# A minibinder against a Nocardia MarR regulator

The surface this binder covered was mostly helical, a mix of charged side chains, hydrophobic patches and exposed glycines, with a few loop residues alongside. It belonged to our target, a MarR family winged helix-turn-helix transcriptional regulator from Nocardia.

Target sequence: MAEMRQLFDDLVRSQIGLWNLADARLREQLGTSAGVYDTLRAIAATDPARVHDLADRLLVTVGGMSKAVDRLEAQGLCVRRANPGDRRSSIIELTPAGKELLAQANTVLDRAFADAVGAVLSPAEAAELQRSLAKLRSVAVSTPASARR

Starting design, 75 residues: MSDRLAELVARLAELQKEAAVAPDLDAAEEKFYKVADEFRAEYAKEPDSPEVRETRELYNRLYYSVSQAGDFRDD

Predicted starting complex, target first:
């Protein structure tokens, strides 16, 4: 029982450490951030990409996401396109510069994570961890609907 | 644990507080990230110990706070 609480604590601390590693490497090599990377990735993965869809995906406020999108647009990384069906929302699209930065960030992070994880886990251990985490991602989905009330 | 590592994490704590209230977020964050680079360099030299691990955990919380606030701050 206490071991599972410690497991949870270790997952949280590991995620924070890996986020910080990613952020530091992106700032050093590309002059960007993990938050910018997450936003570019979310825009690329969301069709259509509206600000509230992105906010829901990244678990941030709509106001915070809207400001982040404004900053990306000012940097030429995305554009807000008119939504003819709903004038109160815009569709967010990556520019060619945004797509290039996302590709570069993926390359930086692939190397950074391979190095960091490889320093402490064998390939077999990393593969087993990945399988175990995939199982854990389903836990909240398997919670009975009555727990949501 | 070296005096330098302790000094750097204490400075990061001060800079995180400054960044939380700074009118110029970019300048405040720039100062934080420069010291964070120094912390990581010194941390890499440190022998493992409970004190060093505790200091790493504090560094991680401070860094995460600044980077998350900067990315999605509603200004």
């Amino acid at each position: 029982m206490a071991e599972m609480r410690q497991l949870f604590d270790d997952l949280v601390r590991s995620q924070i450490g890996l986020w910080n590693l990613a952020d530091a490497r992106l700032r050093e090599q590309l002059g960007t951030s993990a938050g910018v990377y997450d936003t570019l990735r979310a825009i690329a993965a969301t069709d259509p990409a509206r600000v509230h869809d992105l906010a829901d995906r990244l678990l941030v406020t709509v106001g915070g996401m809207s400001k982040a999108v404004d900053r990306l647009e000012a940097q030429g990384l995305c554009v807000r396109r008119a939504n003819p069906g709903d004038r109160r929302s815009s569709i967010i699209e990556l520019t060619p510069a945004g797509k290039e930065l996302l590709a570069q960030a993926n390359t930086v992070l692939d190397r950074a994570f391979a190095d960091a994880v490889g320093a402490v886990l064998s390939p077999a251990e990393a593969a087993e961890l990945q399988r175990s985490l995939a199982k854990l991602r389903s836990v909240a989905v398997s919670t009975p609907a009555s727990a949501r009330r | 644990m070296s005096d330098r590592l302790a000094e750097l994490v204490a400075r990061l704590a001060e800079l995180q507080k400054e960044a939380a209230v700074a009118p110029d977020l970019d300048a405040a964050e720039e100062k934080f990230y420069k010291v964070a680079d120094e912390f990581r360099a010194e941390y890499a030299k440190e022998p493992d110990s409970p004190e060093v691990r505790e200091t790493r955990e504090l560094y991680n919380r401070l860094y995460y706070s600044v980077s998350q606030a900067g990315d999605f701050r509603d200004d």

All structures and outcomes here were computed by a model, so they are plausible but untested by experiment.

Each round introduced mutations into the binder and compared the result with the working design, the best so far. Only mutations that improved on it were carried forward.

## Round 1: R40K

We began with R40K, which underperformed in silico. On the binder's second helix, the arginine had rested against target A24. The shorter lysine only grazed it, so reach may have mattered.

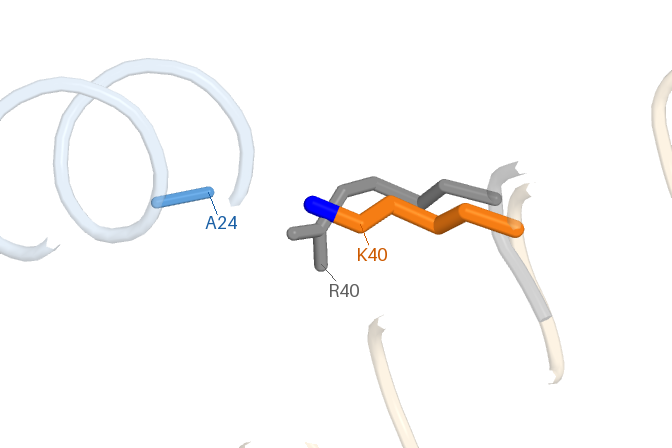
R40K near target A24, with the old side chain in gray, the new one in orange and the target in blue. In every panel, a dashed line is a polar contact in that particular model; the text goes by what most predictions agree on, which may be fewer bonds.

## Round 2: Y33H

Y33H, on the same helix, raised predicted affinity and entered the working design. Both rings lay against target R27 and hydrogen-bonded to it, so the contacts left the gain unexplained.

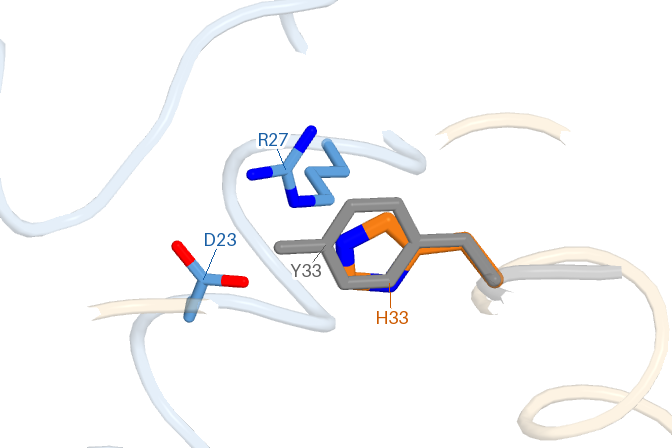
Y33H beside target D23 and R27.

## Round 3: Y63R/D71F

Next came Y63R/D71F on the third helix, which outperformed the working design in silico and replaced it. The binder's tyrosine had hydrogen-bonded to target D23 and the backbone of A24. Arginine formed a salt bridge with D23 and lay against N20 and A24, despite the nearby positive R27.

The binder's D71 had made hydrogen bonds to target S33, G35 and R71, but sat near the like-charged D23. Phenylalanine instead nestled against G35, V36, A68 and R71. Target R71 also gained contact with binder L25 and salt bridges to binder D26 and E29. This round alone could not divide the credit.

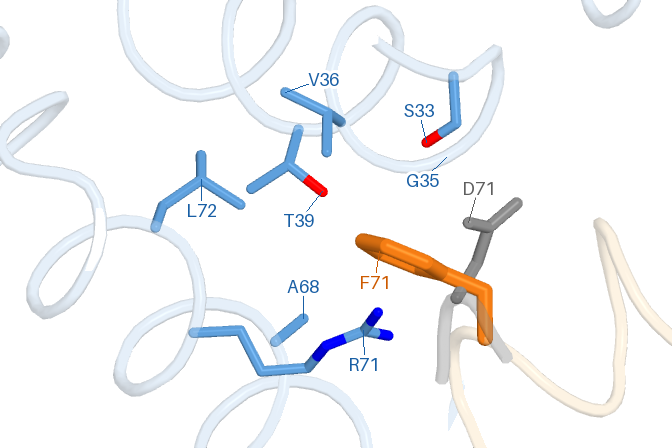
D71F among target S33, G35, V36, A68 and R71.

## Round 4: E29Y/R40H

With E29Y/R40H, predicted affinity fell. Binder E29 had paired with target R71, and binder R40 by now with target E28, but neither replacement held a steady contact. Binder D26 lost its salt bridge too, and a new one from binder D37 to target R27 apparently did not compensate.

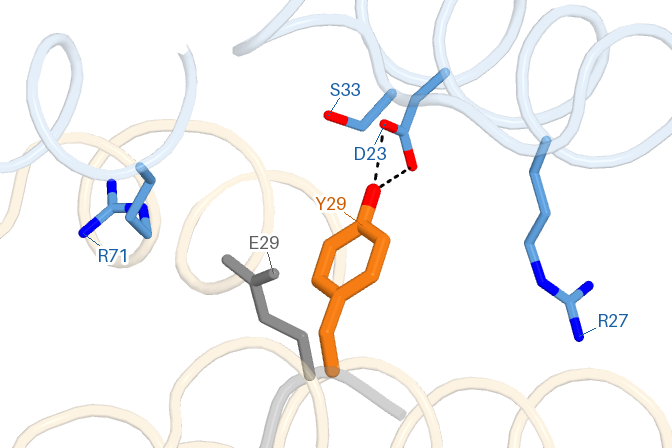
E29Y with target D23, R27, S33 and R71.

## Round 5: Q68R

Q68R left predicted affinity about the same. On the third helix, arginine kept the glutamine's contact with target W19 and added a hydrogen bond to the backbone of target L58, to no evident benefit.

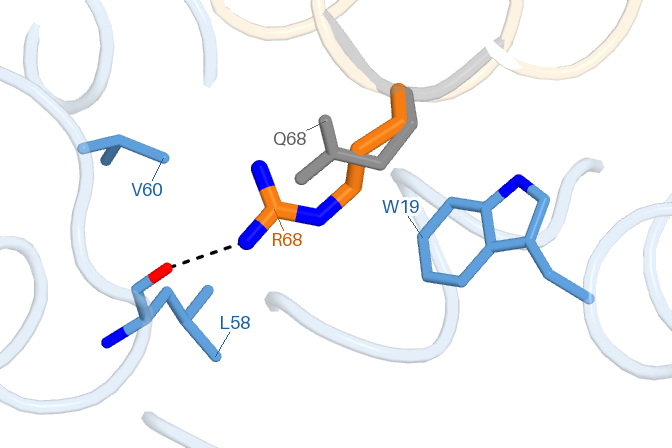
Q68R near target W19, L58 and V60.

## Round 6: D74T

D74T, in the binder's tail, underperformed in silico. Aspartate had hydrogen-bonded to target T61 and touched both T61 and G63, whereas threonine kept only G63. Binder F72 also slipped off target G35, so the tail may have sat less snugly.

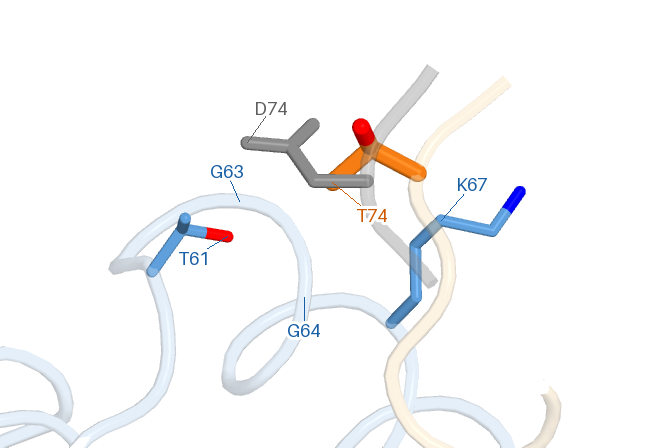
D74T beside target T61, G63, G64 and K67.

## Round 7: L25V/Y64L

Predicted affinity was lower for L25V/Y64L. Valine still touched target R71, although binder E29 and F71 lost their side-chain contacts with it. At binder position 64, leucine preserved the tyrosine's packing against target I16 and W19 but gave up Q15 and the hydrogen bond to N20. Either mutation could have been responsible.

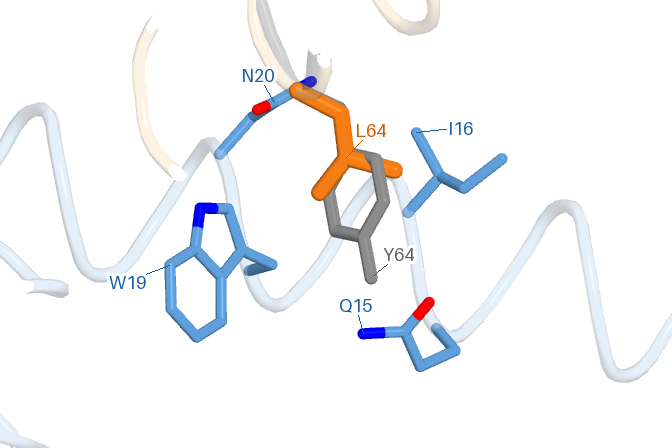
Y64L with target Q15, I16, W19 and N20.

## Round 8: E57A/R63Q

E57A/R63Q underperformed by a wide margin in silico. Binder position 57 only brushed target R13, before and after. At binder position 63, neutral glutamine reduced the salt bridge with target D23 to a hydrogen bond and no longer reached A24. Binder L25, R40 and F72 lost contacts as well. R63Q seemed the likelier cause, though it was not isolated.

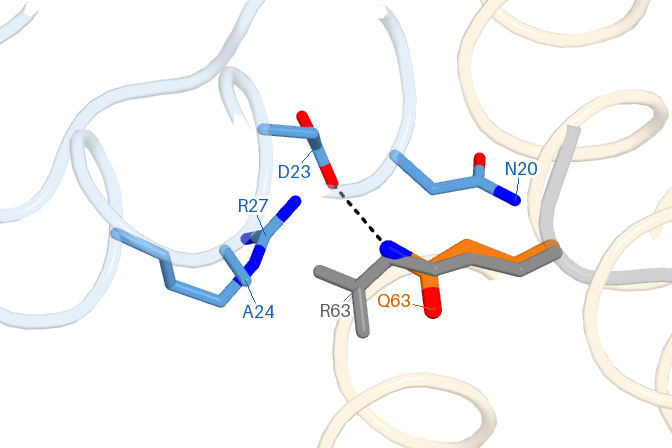
R63Q facing target N20, D23, A24 and R27.

## Round 9: A6K/L58I

A6K/L58I made no appreciable difference in silico. These binder positions, on the first and third helices, had no steady contact with the target in either form.

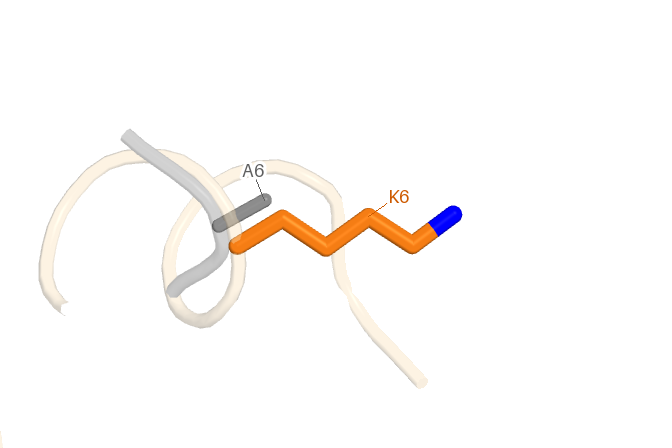
A6K, with no target residue close enough to draw.

## Round 10: R61E/D74N

For R61E/D74N, predicted affinity held roughly level. The first mutation removed a positive charge near target R13. The second lost target T61 and kept G63, just as threonine had. Perhaps a gain offset a loss, or perhaps the T61 contact was dispensable.

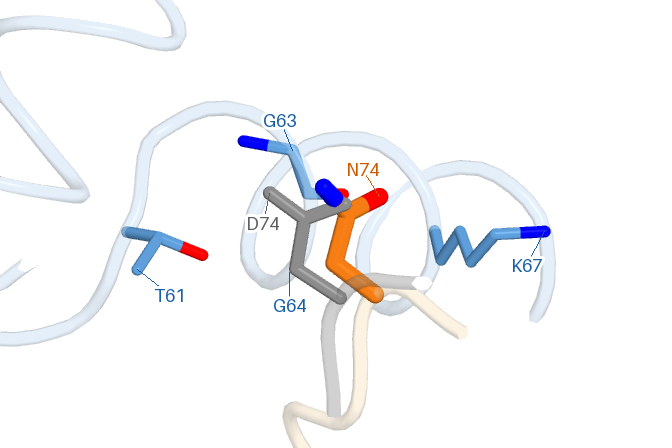
D74N beside target T61, G63, G64 and K67.

## Round 11: D26Y

D26Y lowered predicted affinity. The aspartate, on the second helix, had formed a salt bridge with target R71, which the bulky, neutral tyrosine scarcely reached. Neighbouring binder L25 lost that arginine too.

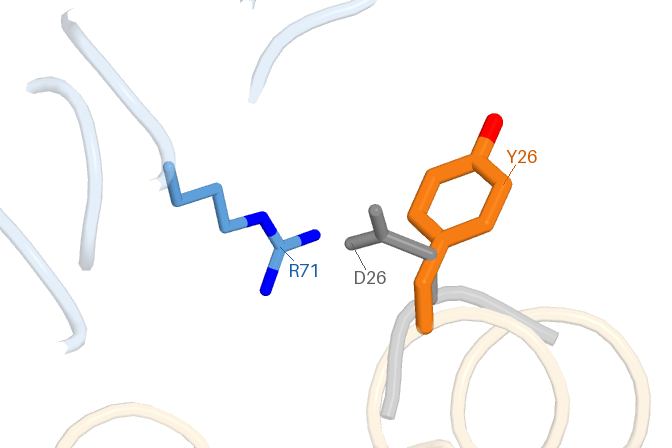
D26Y near target R71.

## Round 12: H33Q

H33Q performed on a par with the working design in silico. Glutamine still leaned on target R27 but dropped the histidine's hydrogen bond, suggesting that this bond contributed little.

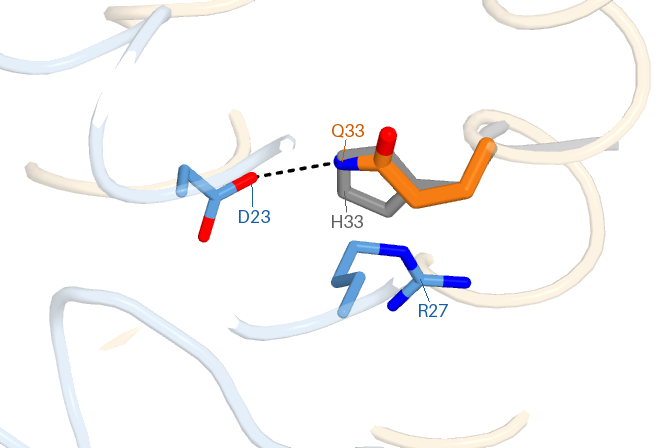
H33Q beside target D23 and R27.

## Round 13: R40K/D74T

Combining two earlier mutations, R40K/D74T underperformed in silico. Lysine preserved the salt bridge with target E28, while threonine again lost target T61. Each mutation had been unfavorable alone, so both may have contributed.

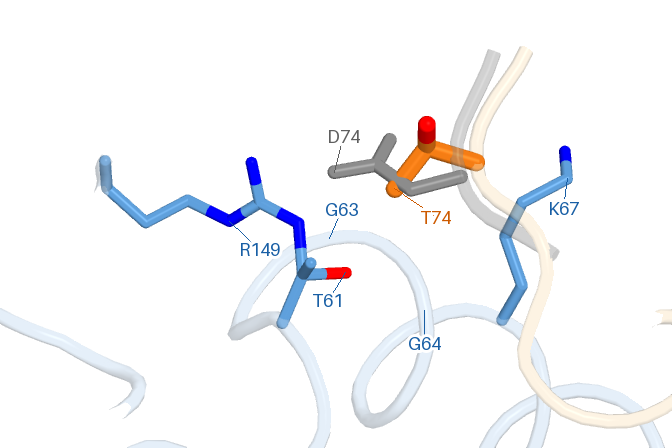
D74T with target T61, G63, G64, K67 and R149.

## Round 14: D26Q

Predicted affinity also dropped with D26Q. Glutamine made no steady contact, and the side chains of binder L25, E29 and F71 all let go of target R71. Since two quite different neutral residues had now fallen short, the aspartate's charge probably helped hold that arginine in place.

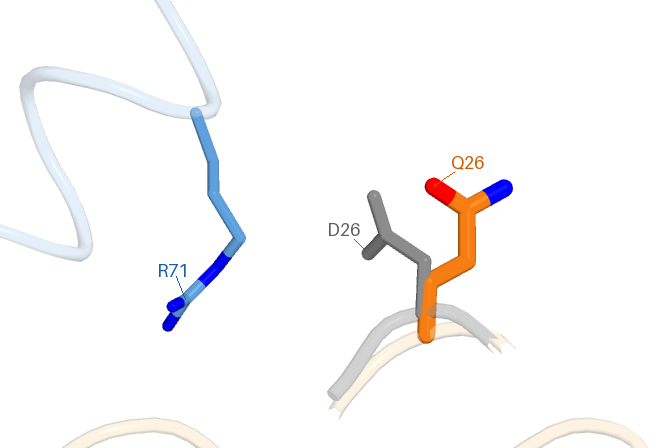
D26Q near target R71.

## Round 15: R63L

R63L gave much lower predicted affinity. Leucine touched only target N20 and offered nothing to the charge of D23. The salt bridge from binder R40 and a hydrogen bond from binder N60 disappeared too. This single mutation showed how heavily the modelled interface relied on the arginine.

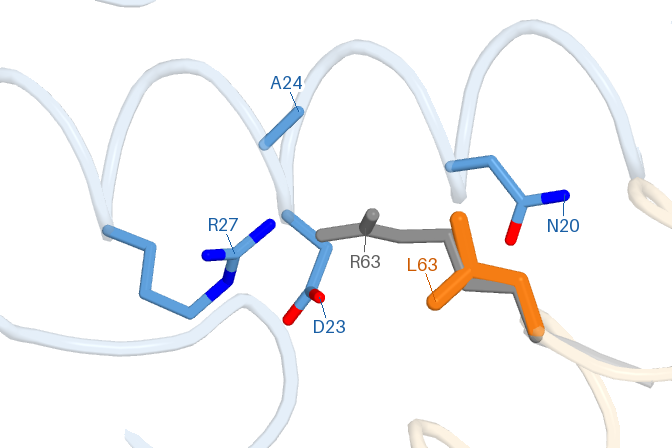
R63L facing target N20, D23, A24 and R27.

## Round 16: H33F/N60E

H33F/N60E outperformed in silico and became the working design. Phenylalanine lay against target R27 without a hydrogen bond, an arrangement that can suit an aromatic ring and an arginine. On the third helix, glutamate kept the asparagine's hydrogen bonds to target N20, and nearby binder E57 gained a salt bridge with target R13. Neither mutation was tested alone.

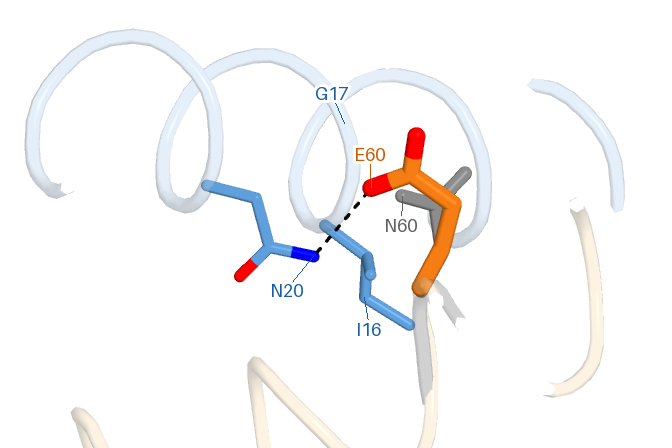
N60E beside target I16, G17 and N20.

## Round 17: F71D

F71D restored the starting residue, and predicted affinity fell sharply. Aspartate recovered hydrogen bonds to target S33 and G35, but sat near the negative D23 and lost the packing against V36, A68 and R71. Binder L25 and E29 also released target R71. The patch appeared to prefer a large nonpolar ring to a small charged group.

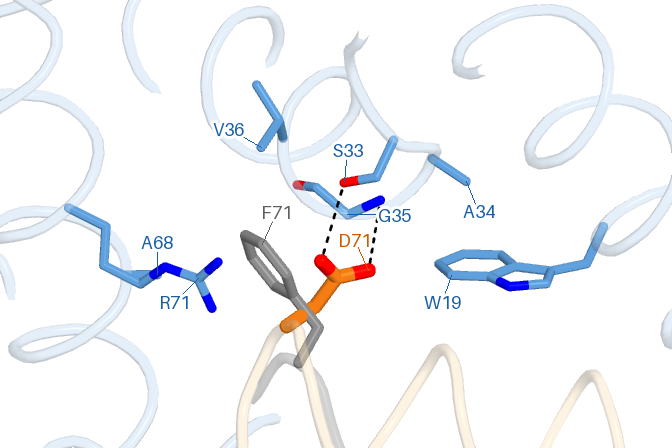
F71D among target S33, G35, V36, A68 and R71.

## Round 18: Q68R

Tried on the updated working design, Q68R again left predicted affinity essentially unchanged. It kept target W19 and reached the backbone of target L58 as before, while binder E57 lost its salt bridge with target R13.

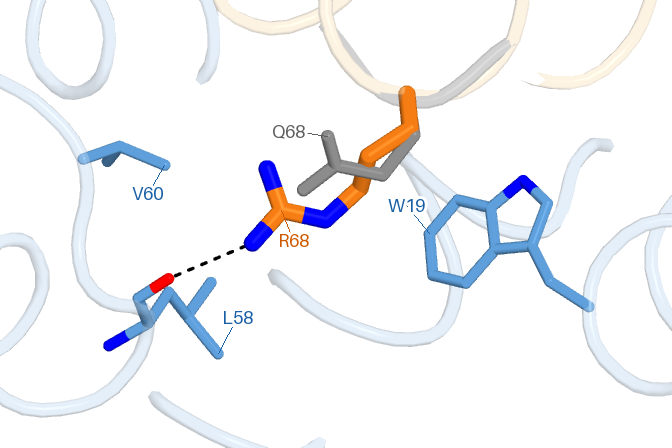
Q68R near target W19, L58 and V60.

## Round 19: E57K/R73S

E57K/R73S strongly underperformed in silico. Lysine reversed the charge facing target R13 and abolished the salt bridge. In the binder's tail, position 73 only skimmed target G64 and K67 with either side chain. The charge reversal was a plausible cause, but that bridge had just been lost without a net penalty, so the contacts did not fully explain the drop.

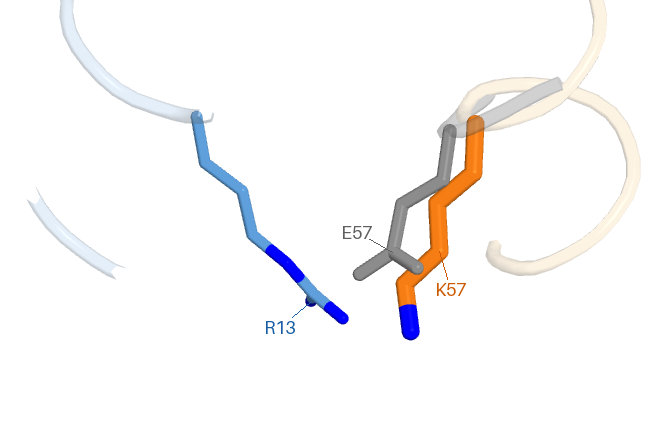
E57K near target R13.

## What this target wants

The best design came from round 16 and differed from the start by Y33F/N60E/Y63R/D71F. Its predicted affinity was far higher, and its interface was modelled with confidence.

Final design: MSDRLAELVARLAELQKEAAVAPDLDAAEEKFFKVADEFRAEYAKEPDSPEVRETRELYERLRYSVSQAGFFRDD

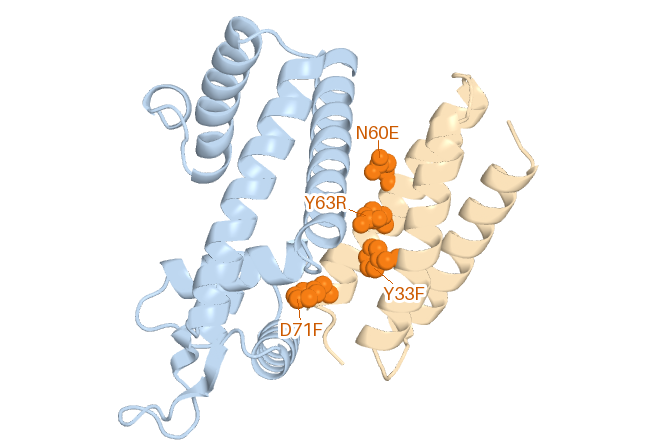
The final complex, with the target in pale blue, the binder in pale orange and side chains that differ from the start as orange spheres.

Above all, the predictions favored arginine at binder position 63, paired with target D23, and phenylalanine at binder position 71, covering target G35, V36, A68 and R71. They also favored acidic partners for target R71, most clearly binder D26 and probably E29.

Binder Y64, S67 and Q68 surrounded target W19, while binder F72 covered the hydrophobic patch at target L58, V60 and M65, though S67 and F72 were never varied. Packing against target R27 seemed sufficient at binder position 33. The best design placed glutamates at binder positions 57 and 60, facing target R13 and N20, although their separate contributions remained uncertain.

The predictions argued against neutral replacements for binder D26 or R63, lysine at position 40, threonine at 74, aspartate at 71 and, less certainly, lysine at 57. On this surface, well-matched charges and close packing appeared to matter more than extra hydrogen bonds.